# Varying an antibody Fv against a Rhizoctonia solani DRBM domain-containing protein

The surface this antibody covers on the DRBM domain-containing protein of Rhizoctonia solani runs across several β-strands and onto a neighboring helix. It offers a mixture of nonpolar side chains, charged groups and exposed backbone.

Target sequence: MSRQPDPVMTLNNILQRQGRTNALLWKETSAGPAHDPTWTVTAFIDRVEYGYGICTRKMDARQEAARKALEALMLVEMTDRL

Starting Fv: VH: EVQLVQSGAEVKKPGASVKVSCKASGYTFTPGVIHWVRQAPGQGLEWIGGIFTLLGNPFYRRKFQGRVTMTADTSTSTVYMELSSLRSEDTAVYYCARFKPGIIGFAYWGQGTLVTVSS VL: DVQVTQSPSSLSASVGDRVTITCRSSESLVDQQLGNLLSWYLHKPGKAPQLLIYEASNRLSGVPDRFSGSGSGTDFTLTISSLQPEDFATYYCQQLYTPPYTFGQGTKVEIK

Predicted structure:
């Protein structure tokens, strides 16, 4: 696979290396009819909102939330180093 | 100490737009969401939407989709909410609010911005 | 959308009274990892709302212990054990389970 690593896995790995194994939590909810749902997934790190995704499939929403949260985490860590 | 300081009161005519700012102080880049809530005279609190402060990606209540735009300026730690096609029922005090880290609840609120829409 | 409905809409009380306000959600607010995502606010005219209780039962630091929250799932209660002069205000519950993050209609607590 030439694609980027799974953002959920990457996020978990980073937090584990930082000794923050239980920091990542997911809020996953759906709305709309069962045949056409809207999934909203929010990634929390230490109970702070880092990213969210909205998709018709839960896994896609989770992947988007993780991607956003990973980008935000990298920005926070870069700012802390400066 | 985190503080949310909003722009001043606005008077607008129907059909116009208003842009309210919310400047965070006491931090440079705190991840999280700035939410917007309004209260019309004699009414309860109404959540409008929110924006992730670092990435600038908003999410809106469907009622406001197409009329509201939220943006973030990370260099000044300021978020903006713009509401277009104003009507008299948009007359309200507009608040920005956020969680305190570790707490899922709006622990920090701006002082509020009165927007009056009158013909 | 998840609806939250408060009861009563208003009440009259005296200093020292025990006040109970209920909030009922159209859907369960229990998140598997985060718990019951309901918050309670106090709001006075001309001031920003003030968080009292987060995650159904946790009192924010600095909030007097006469305020307590209880409940789970769809039924939640805010209790003021002994009402003080500064507690005459409008109280709101809010669900933070899923967007849109809706508030209850409010409960106005007035002096008798």
């Amino acid at each position: 696979m030439s694609r980027q690593p799974d953002p959920v896995m990457t996020l978990n790995n980073i937090l584990q290396r930082q000794g923050r194994t239980n920091a990542l939590l997911w809020k996953e909810t759906s709305a709309g009819p069962a045949h056409d749902p809207t999934w909203t997934v929010t990634a929390f790190i230490d109970r702070v909102e880092y990213g969210y995704g909205i998709c018709t499939r839960k896994m896609d929403a989770r992947q988007e939330a993780a991607r956003k949260a990973l980008e935000a985490l990298m920005l926070v860590e870069m700012t802390d180093r400066l | 100490e985190v503080q949310l300081v909003q722009s001043g009161a606005e008077v607008k005519k129907p059909g116009a737009s208003v842009k309210v700012s919310c400047k965070a102080s006491g931090y440079t880049f705190t991840p999280g969401v700035i939410h917007w809530v309004r209260q019309a005279p004699g009414q309860g609190l109404e959540w409008i939407g929110g924006i992730f402060t670092l990435l600038g990606n908003p999410f809106y209540r469907r009622k406001f989709q197409g009329r509201v735009t939220m943006t973030a300026d990370t260099s000044t730690s300021t978020v903006y909410m713009e509401l277009s096609s104003l009507r008299s029922e948009d007359t309200a005090v507009y608040y920005c609010a956020r969680f305190k880290p570790g707490i899922i609840g709006f622990a920090y609120w701006g002082q509020g911005t009165l927007v009056t829409v009158s013909s | 959308d998840v609806q939250v409905t408060q009861s009563p809409s208003s009440l009259s009380a005296s200093v020292g009274d025990r006040v109970t306000i209920t909030c009922r959600s159209s859907e369960s607010l229990v998140d598997q990892q985060l718990g019951n995502l309901l918050s309670w606010y106090l709001h006075k005219p001309g001031k920003a709302p003030q968080l009292l209780i987060y995650e159904a039962s946790n009192r924010l630091s600095g909030v007097p212990d006469r305020f307590s929250g209880s409940g789970s799932g769809t039924d939640f209660t805010l209790t003021i054990s002994s009402l003080q002069p500064e507690d005459f205000a409008t109280y709101y519950c809010q669900q933070l389970y899923t967007p849109p993050y809706t508030f209850g209609q409010g409960t106005k607590v007035e002096i008798k």

Binder residues carry the prefix H: (heavy chain) or L: (light chain), and target residues have none. Numbering is sequential along each chain. Every design is made from, and compared with, the best one so far, called the parent. All structures are computer models, and all effects on binding are predicted from them rather than measured.

## Design 1: L:L34G

L:Leu34, in CDR-L1, rests against Leu25, Lys27 and Phe44 on the target's strands, and L:L34G removes its side chain. The design underperforms the starting Fv in silico. It cannot be placed reliably on the target, but the likely cost is lost nonpolar contact, perhaps with a floppier loop.

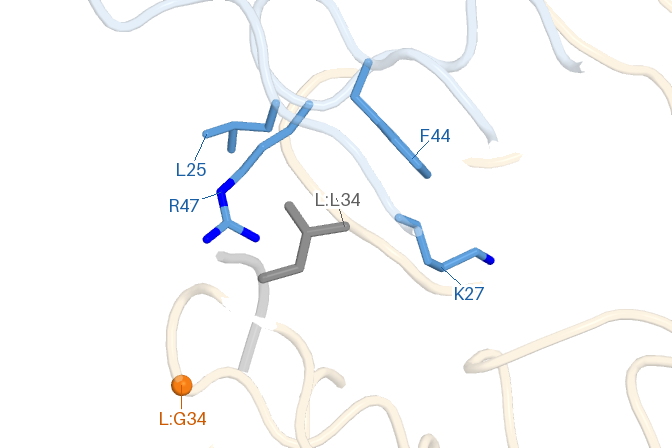
L:L34G is overlaid on the parent's pose near Leu25, Lys27 and Phe44, with the old side chain gray, the new residue orange and the target's residues blue. These views use one predicted model apiece and draw its polar contacts as dashes; only those that persist from model to model count as bonds in the text.

## Design 2: H:F99L and L:L34F

H:F99L shrinks a CDR-H3 residue that touches Glu49, while L:L34F puts a ring in place of the leucine beside Leu25, Lys27 and Phe44. Together they outperform the parent in silico, and both are carried forward.

Each new residue keeps its predecessor's partners. Elsewhere, H:Pro101 now meets Val48 and H:Gly102 forms a backbone-to-backbone hydrogen bond with Arg47, while the L:Glu55 salt bridge to Arg47 and the L:Gln33 hydrogen bond to the Trp26 backbone disappear. The ring may cover its patch more fully, and the leucine may let CDR-H3 settle closer, but neither can be credited alone.

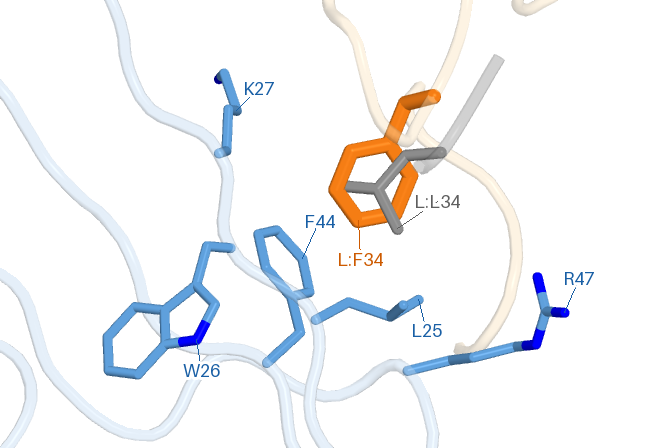
L:L34F is shown with Leu25, Trp26, Lys27 and Phe44.

## Design 3: H:V33T

H:Val33, in CDR-H1, lies against Glu49, and H:V33T exchanges one of its methyl groups for a hydroxyl. In silico, this design outperforms the parent and takes its place. Threonine keeps the contact and adds a hydrogen bond to Glu49. The benefit probably comes from giving a charged group a polar partner with almost no change of shape.

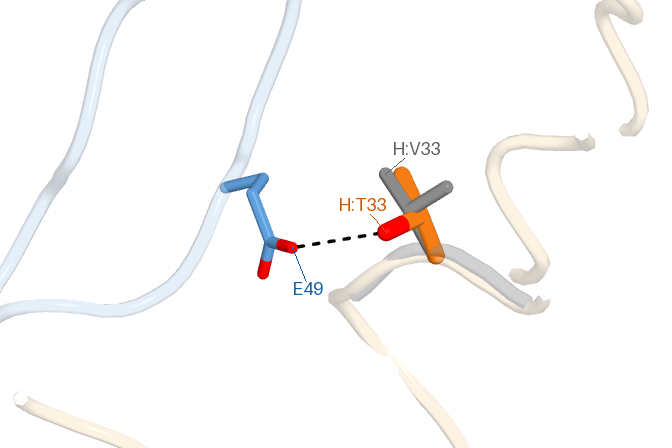
H:V33T is shown beside Glu49.

## Design 4: H:F52Y

The ring of H:Phe52, in CDR-H2, lies along the target strand from Glu49 through Tyr52. H:F52Y adds a hydroxyl to it, and the result underperforms in silico. The tyrosine touches the same residues, so the contacts do not explain the loss. One possibility is that the hydroxyl sheds water without finding a partner.

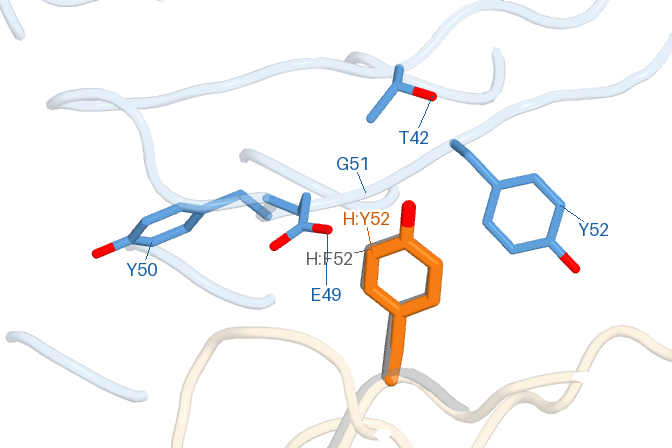
H:F52Y appears with the target's Thr42, Glu49, Tyr50, Gly51 and Tyr52.

## Design 5: H:T33V and L:L60A

H:T33V restores valine where threonine hydrogen-bonds to Glu49, and L:L60A trims a CDR-L2 leucine that has no lasting contact with the target. The pair underperforms by a wide margin in silico.

Valine still touches Glu49 but loses the hydrogen bond, which fits the preference seen in design 3. L:Ala60 makes no regular contact either, though it could contribute indirectly.

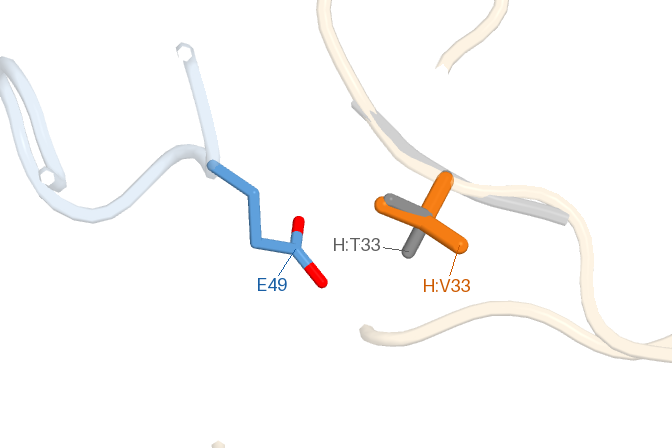
H:T33V is shown next to Glu49.

## Design 6: H:T33V and L:F34G

Here H:T33V again removes the hydroxyl that bonds to Glu49, and L:F34G deletes the ring covering Leu25, Lys27 and Phe44. This combination greatly underperforms the parent in silico, and its position on the target is uncertain. Valine and glycine have each been the poorer choice in a separate comparison, so both plausibly contribute.

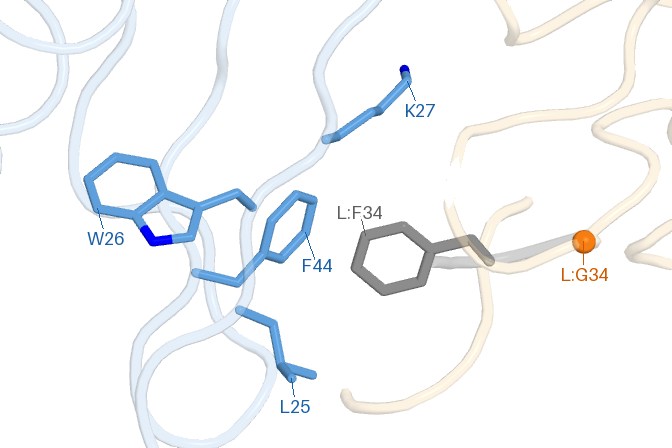
L:F34G is overlaid on the parent's pose near Leu25, Trp26, Lys27 and Phe44.

## Design 7: L:Y101E

L:Tyr101, in CDR-L3, hydrogen-bonds to Lys27, and L:Y101E offers that lysine a negative charge. The design is about level with the parent in silico, and tyrosine stays. A salt bridge replaces the hydrogen bond, but its attraction may be offset by the cost of drawing a carboxylate out of water.

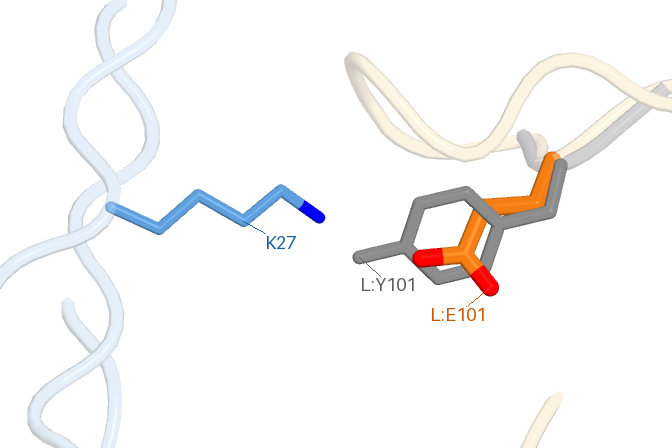
L:Y101E is shown with Lys27.

## Design 8: H:T33D and H:P101M

H:T33D puts an acid in place of the threonine bonded to Glu49, and H:P101M replaces the CDR-H3 proline resting on Val48. In silico, the design underperforms severely. No dependable pose emerges. Aspartate may repel Glu49, and losing proline may loosen the loop, but these effects cannot be separated.

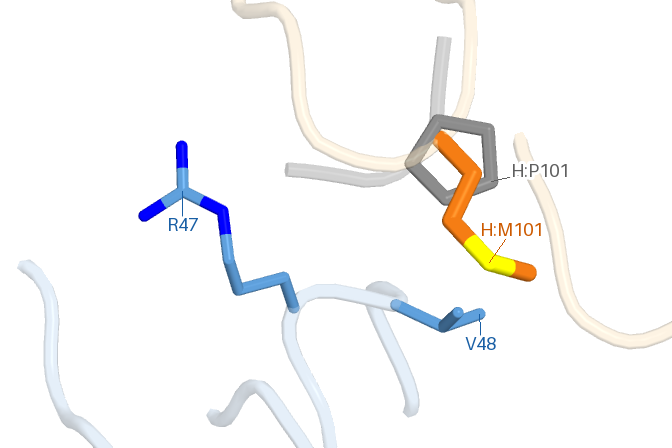
H:P101M is shown near Arg47 and Val48.

## Design 9: H:P31R and L:E27N

H:P31R replaces a CDR-H1 proline nestled against Val48, Tyr50 and Val76, while L:E27N changes a CDR-L1 glutamate that only grazes Ser30. The two together underperform heavily in silico.

H:Arg31 trades the nonpolar contacts for a salt bridge with Asp80, and H:Leu55 loses touch with Lys68. L:Asn27 still just brushes Ser30. The contacts suggest that the new ion pair is a poor exchange for proline's fit, although the light-chain substitution may share the blame.

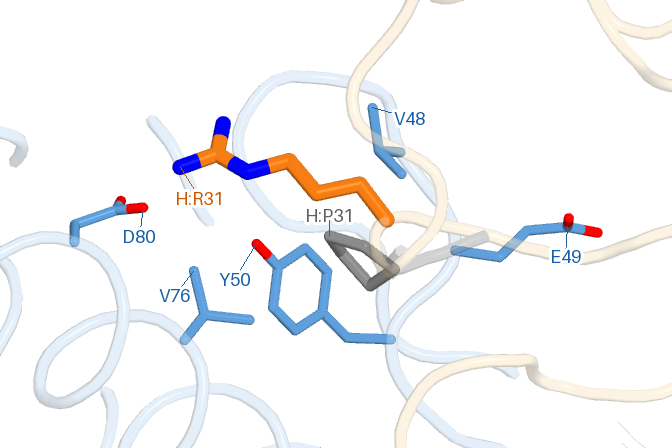
H:P31R appears with Val48, Tyr50, Val76 and Asp80.

## Design 10: H:L54D and L:P99S

H:Leu54, in CDR-H2, leans on Ala72 and Leu75 of the helix, and L:Pro99, in CDR-L3, touches Thr40. H:L54D and L:P99S make both positions polar. The design underperforms sharply in silico, with no trustworthy model of the complex. A charge facing nonpolar helix residues is probably costly, and serine may relax the shape of CDR-L3, but neither is tested alone.

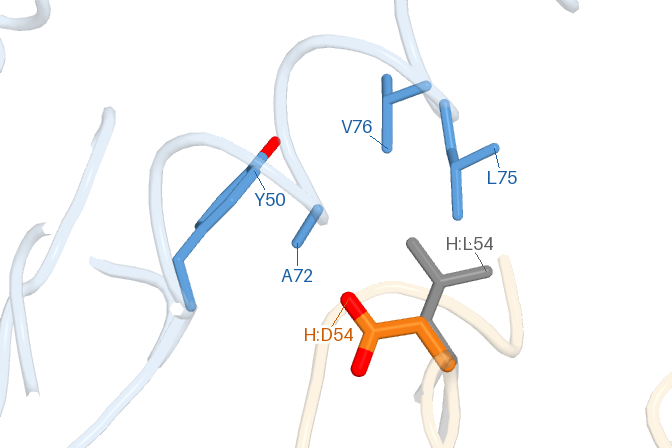
H:L54D is overlaid on the parent's pose near Tyr50, Ala72, Leu75 and Val76.

## Design 11: L:F34E

L:F34E puts a carboxylate where phenylalanine meets Leu25, Lys27 and Phe44. This single substitution underperforms by a large margin in silico, and its contacts cannot be modeled with confidence. Despite the nearby lysine, the patch seems to call for nonpolar bulk, as the glycine designs also suggest. Much of a lysine side chain is hydrocarbon, which a ring can lie against.

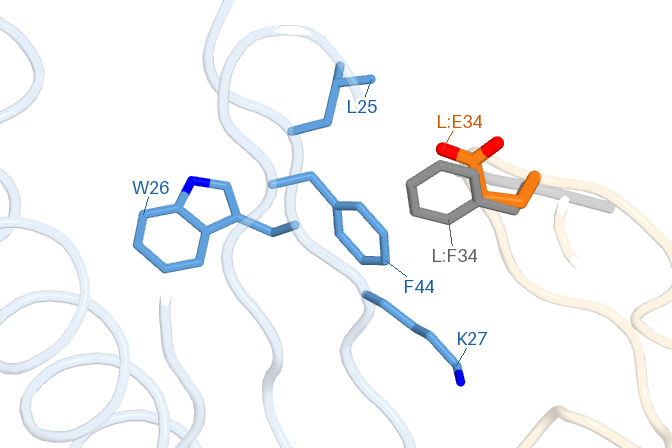
L:F34E is overlaid on the parent's pose beside Leu25, Trp26, Lys27 and Phe44.

## Design 12: H:P31F

H:P31F offers a larger nonpolar side chain to the proline's neighbors, Val48, Tyr50 and Val76. The result strongly underperforms the parent in silico and yields no reliable pose. Taken with the arginine design, this suggests that the site has little room, or that CDR-H1 depends on proline's constrained backbone.

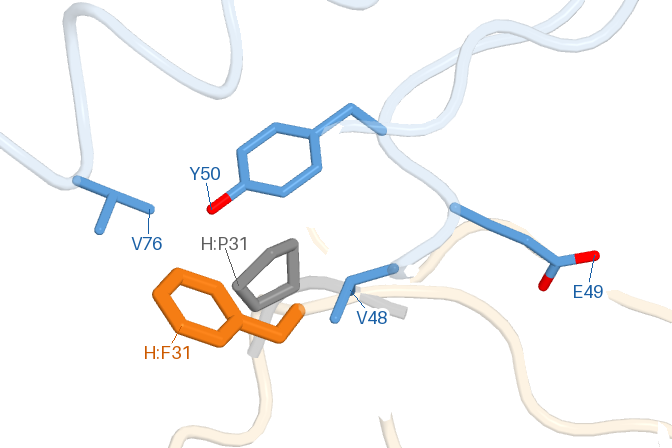
H:P31F is shown with Val48, Glu49, Tyr50 and Val76.

## Design 13: H:L55Q

H:Leu55, in CDR-H2, lies across Lys68, Glu71 and Ala72 of the helix. With H:L55Q, which introduces an amide, the design underperforms in silico. Glutamine hydrogen-bonds to the backbones of Tyr50 and Lys68 but keeps close packing only with Ala72. Those bonds may merely replace bonds to water, and so fail to repay the lost nonpolar contact.

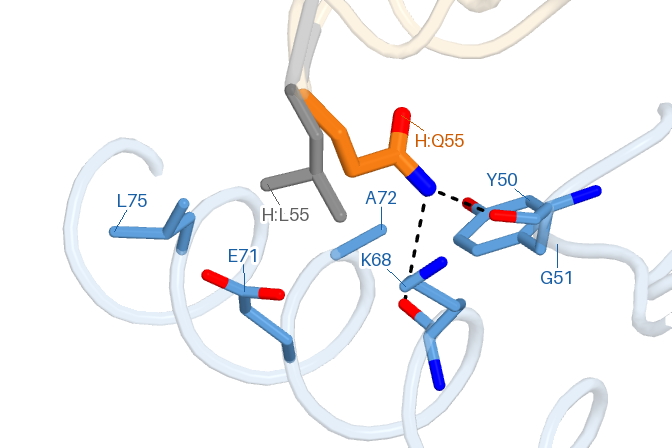
H:L55Q appears with Tyr50, Lys68, Glu71 and Ala72.

## Design 14: H:P58A

H:P58A replaces a CDR-H2 proline that makes only glancing contact with the target's Tyr52 in the parent. Performance in silico is essentially unchanged, and the parent is kept. Alanine has no persistent contact with the target, so this side chain probably contributes little.

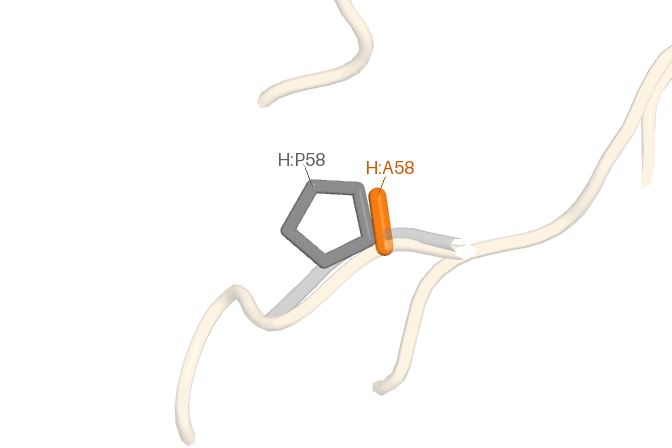
H:P58A is shown with no target residue near enough to draw.

## Design 15: L:Q33Y

L:Gln33, in CDR-L1, sits against Leu25, and L:Q33Y gives it an aromatic ring. The parent outperforms this design in silico. Tyrosine leaves Leu25 and only skims Trp26, perhaps because the rigid ring cannot follow the surface as glutamine does.

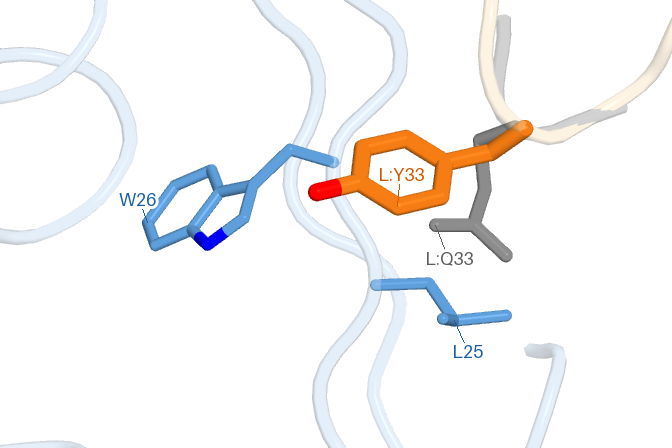
L:Q33Y is shown near Leu25 and Trp26.

## Design 16: L:D31E

L:Asp31, in CDR-L1, only just reaches the strand from Trp26 through Thr29. L:D31E lengthens it by one methylene, keeping the charge. The design outperforms the parent in silico and becomes the new parent.

Glutamate settles against Lys27 and Thr29 and hydrogen-bonds to the Glu28 backbone, although L:Thr98 loses its hydrogen bond to Thr29. The extra reach probably turns a loose approach into a useful contact.

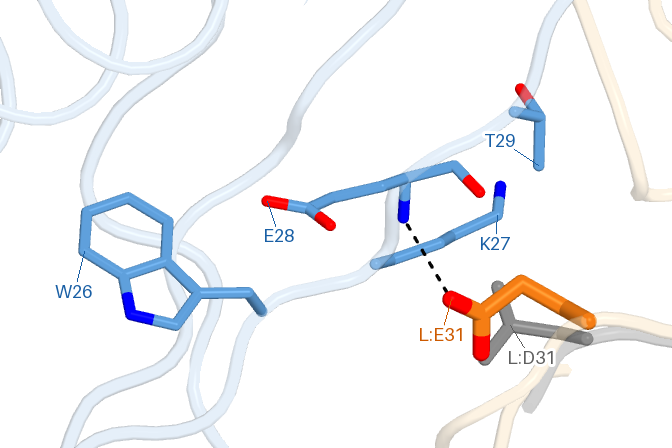
L:D31E appears with Trp26, Lys27, Glu28 and Thr29.

## Design 17: L:Y97V

L:Tyr97, in CDR-L3, rests on Thr29 and makes backbone hydrogen bonds to Lys27 and Thr29. L:Y97V substitutes a smaller, β-branched residue, and it underperforms in silico. All those contacts persist, so they leave the result unexplained. Valine may cover less surface or support the loop less well.

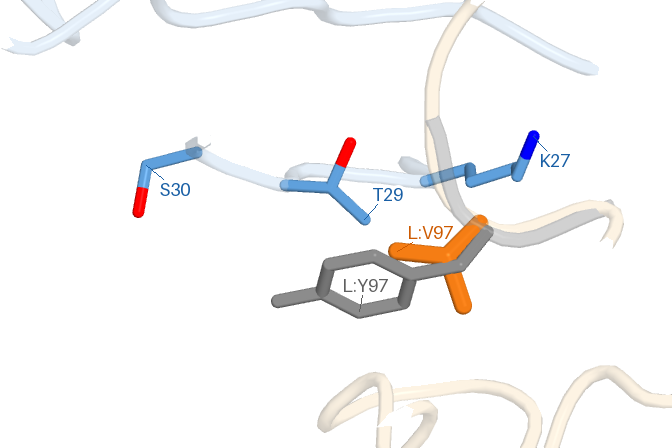
L:Y97V is shown with Lys27, Thr29 and Ser30.

## Design 18: H:F52A

H:F52A removes the ring lying along the target's Glu49, Tyr50, Gly51 and Tyr52. In silico, the design underperforms drastically. Alanine scarcely reaches Tyr52, and H:Thr33 loses its packing against Glu49. H:Asn57 gains contact and hydrogen bonds with Tyr52, apparently without making up the loss. Since tyrosine also does worse here, the strand seems to favor a purely nonpolar ring.

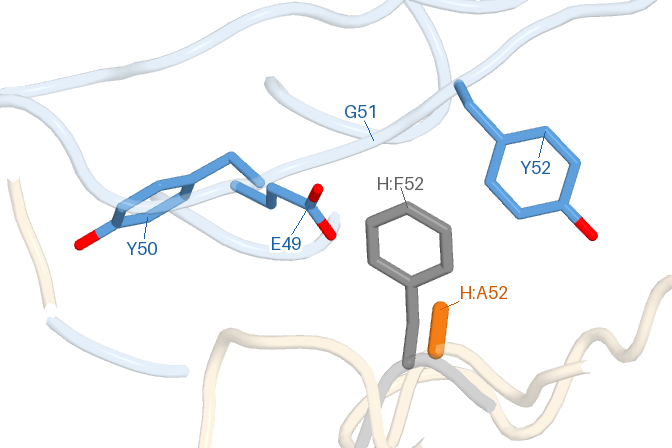
H:F52A is shown beside the target's Glu49, Tyr50, Gly51 and Tyr52.

## The combination of H:V33T, H:F99L, L:D31E and L:L34F

Design 16, which carries these substitutions, is the best of the series. It far outperforms the starting Fv in silico, and its interface is predicted with confidence.

Its sequence: VH: EVQLVQSGAEVKKPGASVKVSCKASGYTFTPGTIHWVRQAPGQGLEWIGGIFTLLGNPFYRRKFQGRVTMTADTSTSTVYMELSSLRSEDTAVYYCARLKPGIIGFAYWGQGTLVTVSS VL: DVQVTQSPSSLSASVGDRVTITCRSSESLVEQQFGNLLSWYLHKPGKAPQLLIYEASNRLSGVPDRFSGSGSGTDFTLTISSLQPEDFATYYCQQLYTPPYTFGQGTKVEIK

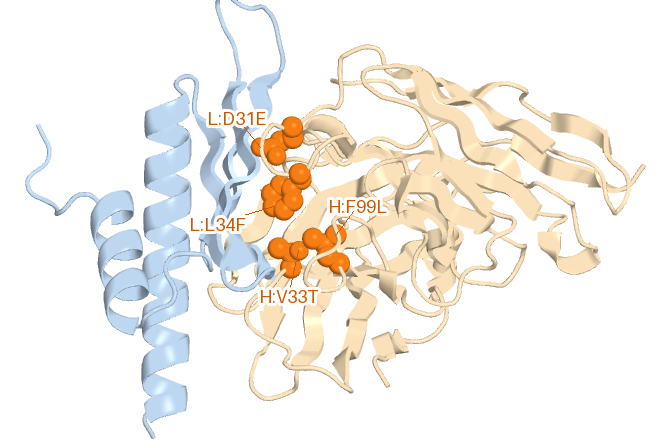
The whole complex is shown with the target pale blue, the binder pale orange, and the side chains of H:V33T, H:F99L, L:D31E and L:L34F as orange spheres.

## What this target wants from a binder

Along the strand from Arg47 to Tyr52, the predictions favor a compact proline at H:31, a small hydroxyl-bearing side chain at H:33 to bond with Glu49, and phenylalanine at H:52. H:Gly32 and H:Gly102 pair with the strand's backbone. On the helix, the models favor leucine at H:55 and probably at H:54, though the latter is varied only in a pair.

Around Lys27, they favor nonpolar bulk at L:34, where phenylalanine does best in combination with H:Leu99. They also prefer the reach of glutamate at L:31, glutamine over tyrosine at L:33, and tyrosine over valine at L:97. Alanine at H:58 and glutamate at L:101 are tolerated without gain.

The predictions argue against stripping the side chains from H:52 or L:34, placing charge on the nonpolar patches, and putting large residues at H:31. A new hydrogen bond or salt bridge does not by itself improve predicted binding: the polar contacts that help in these models come with packing that is preserved or improved.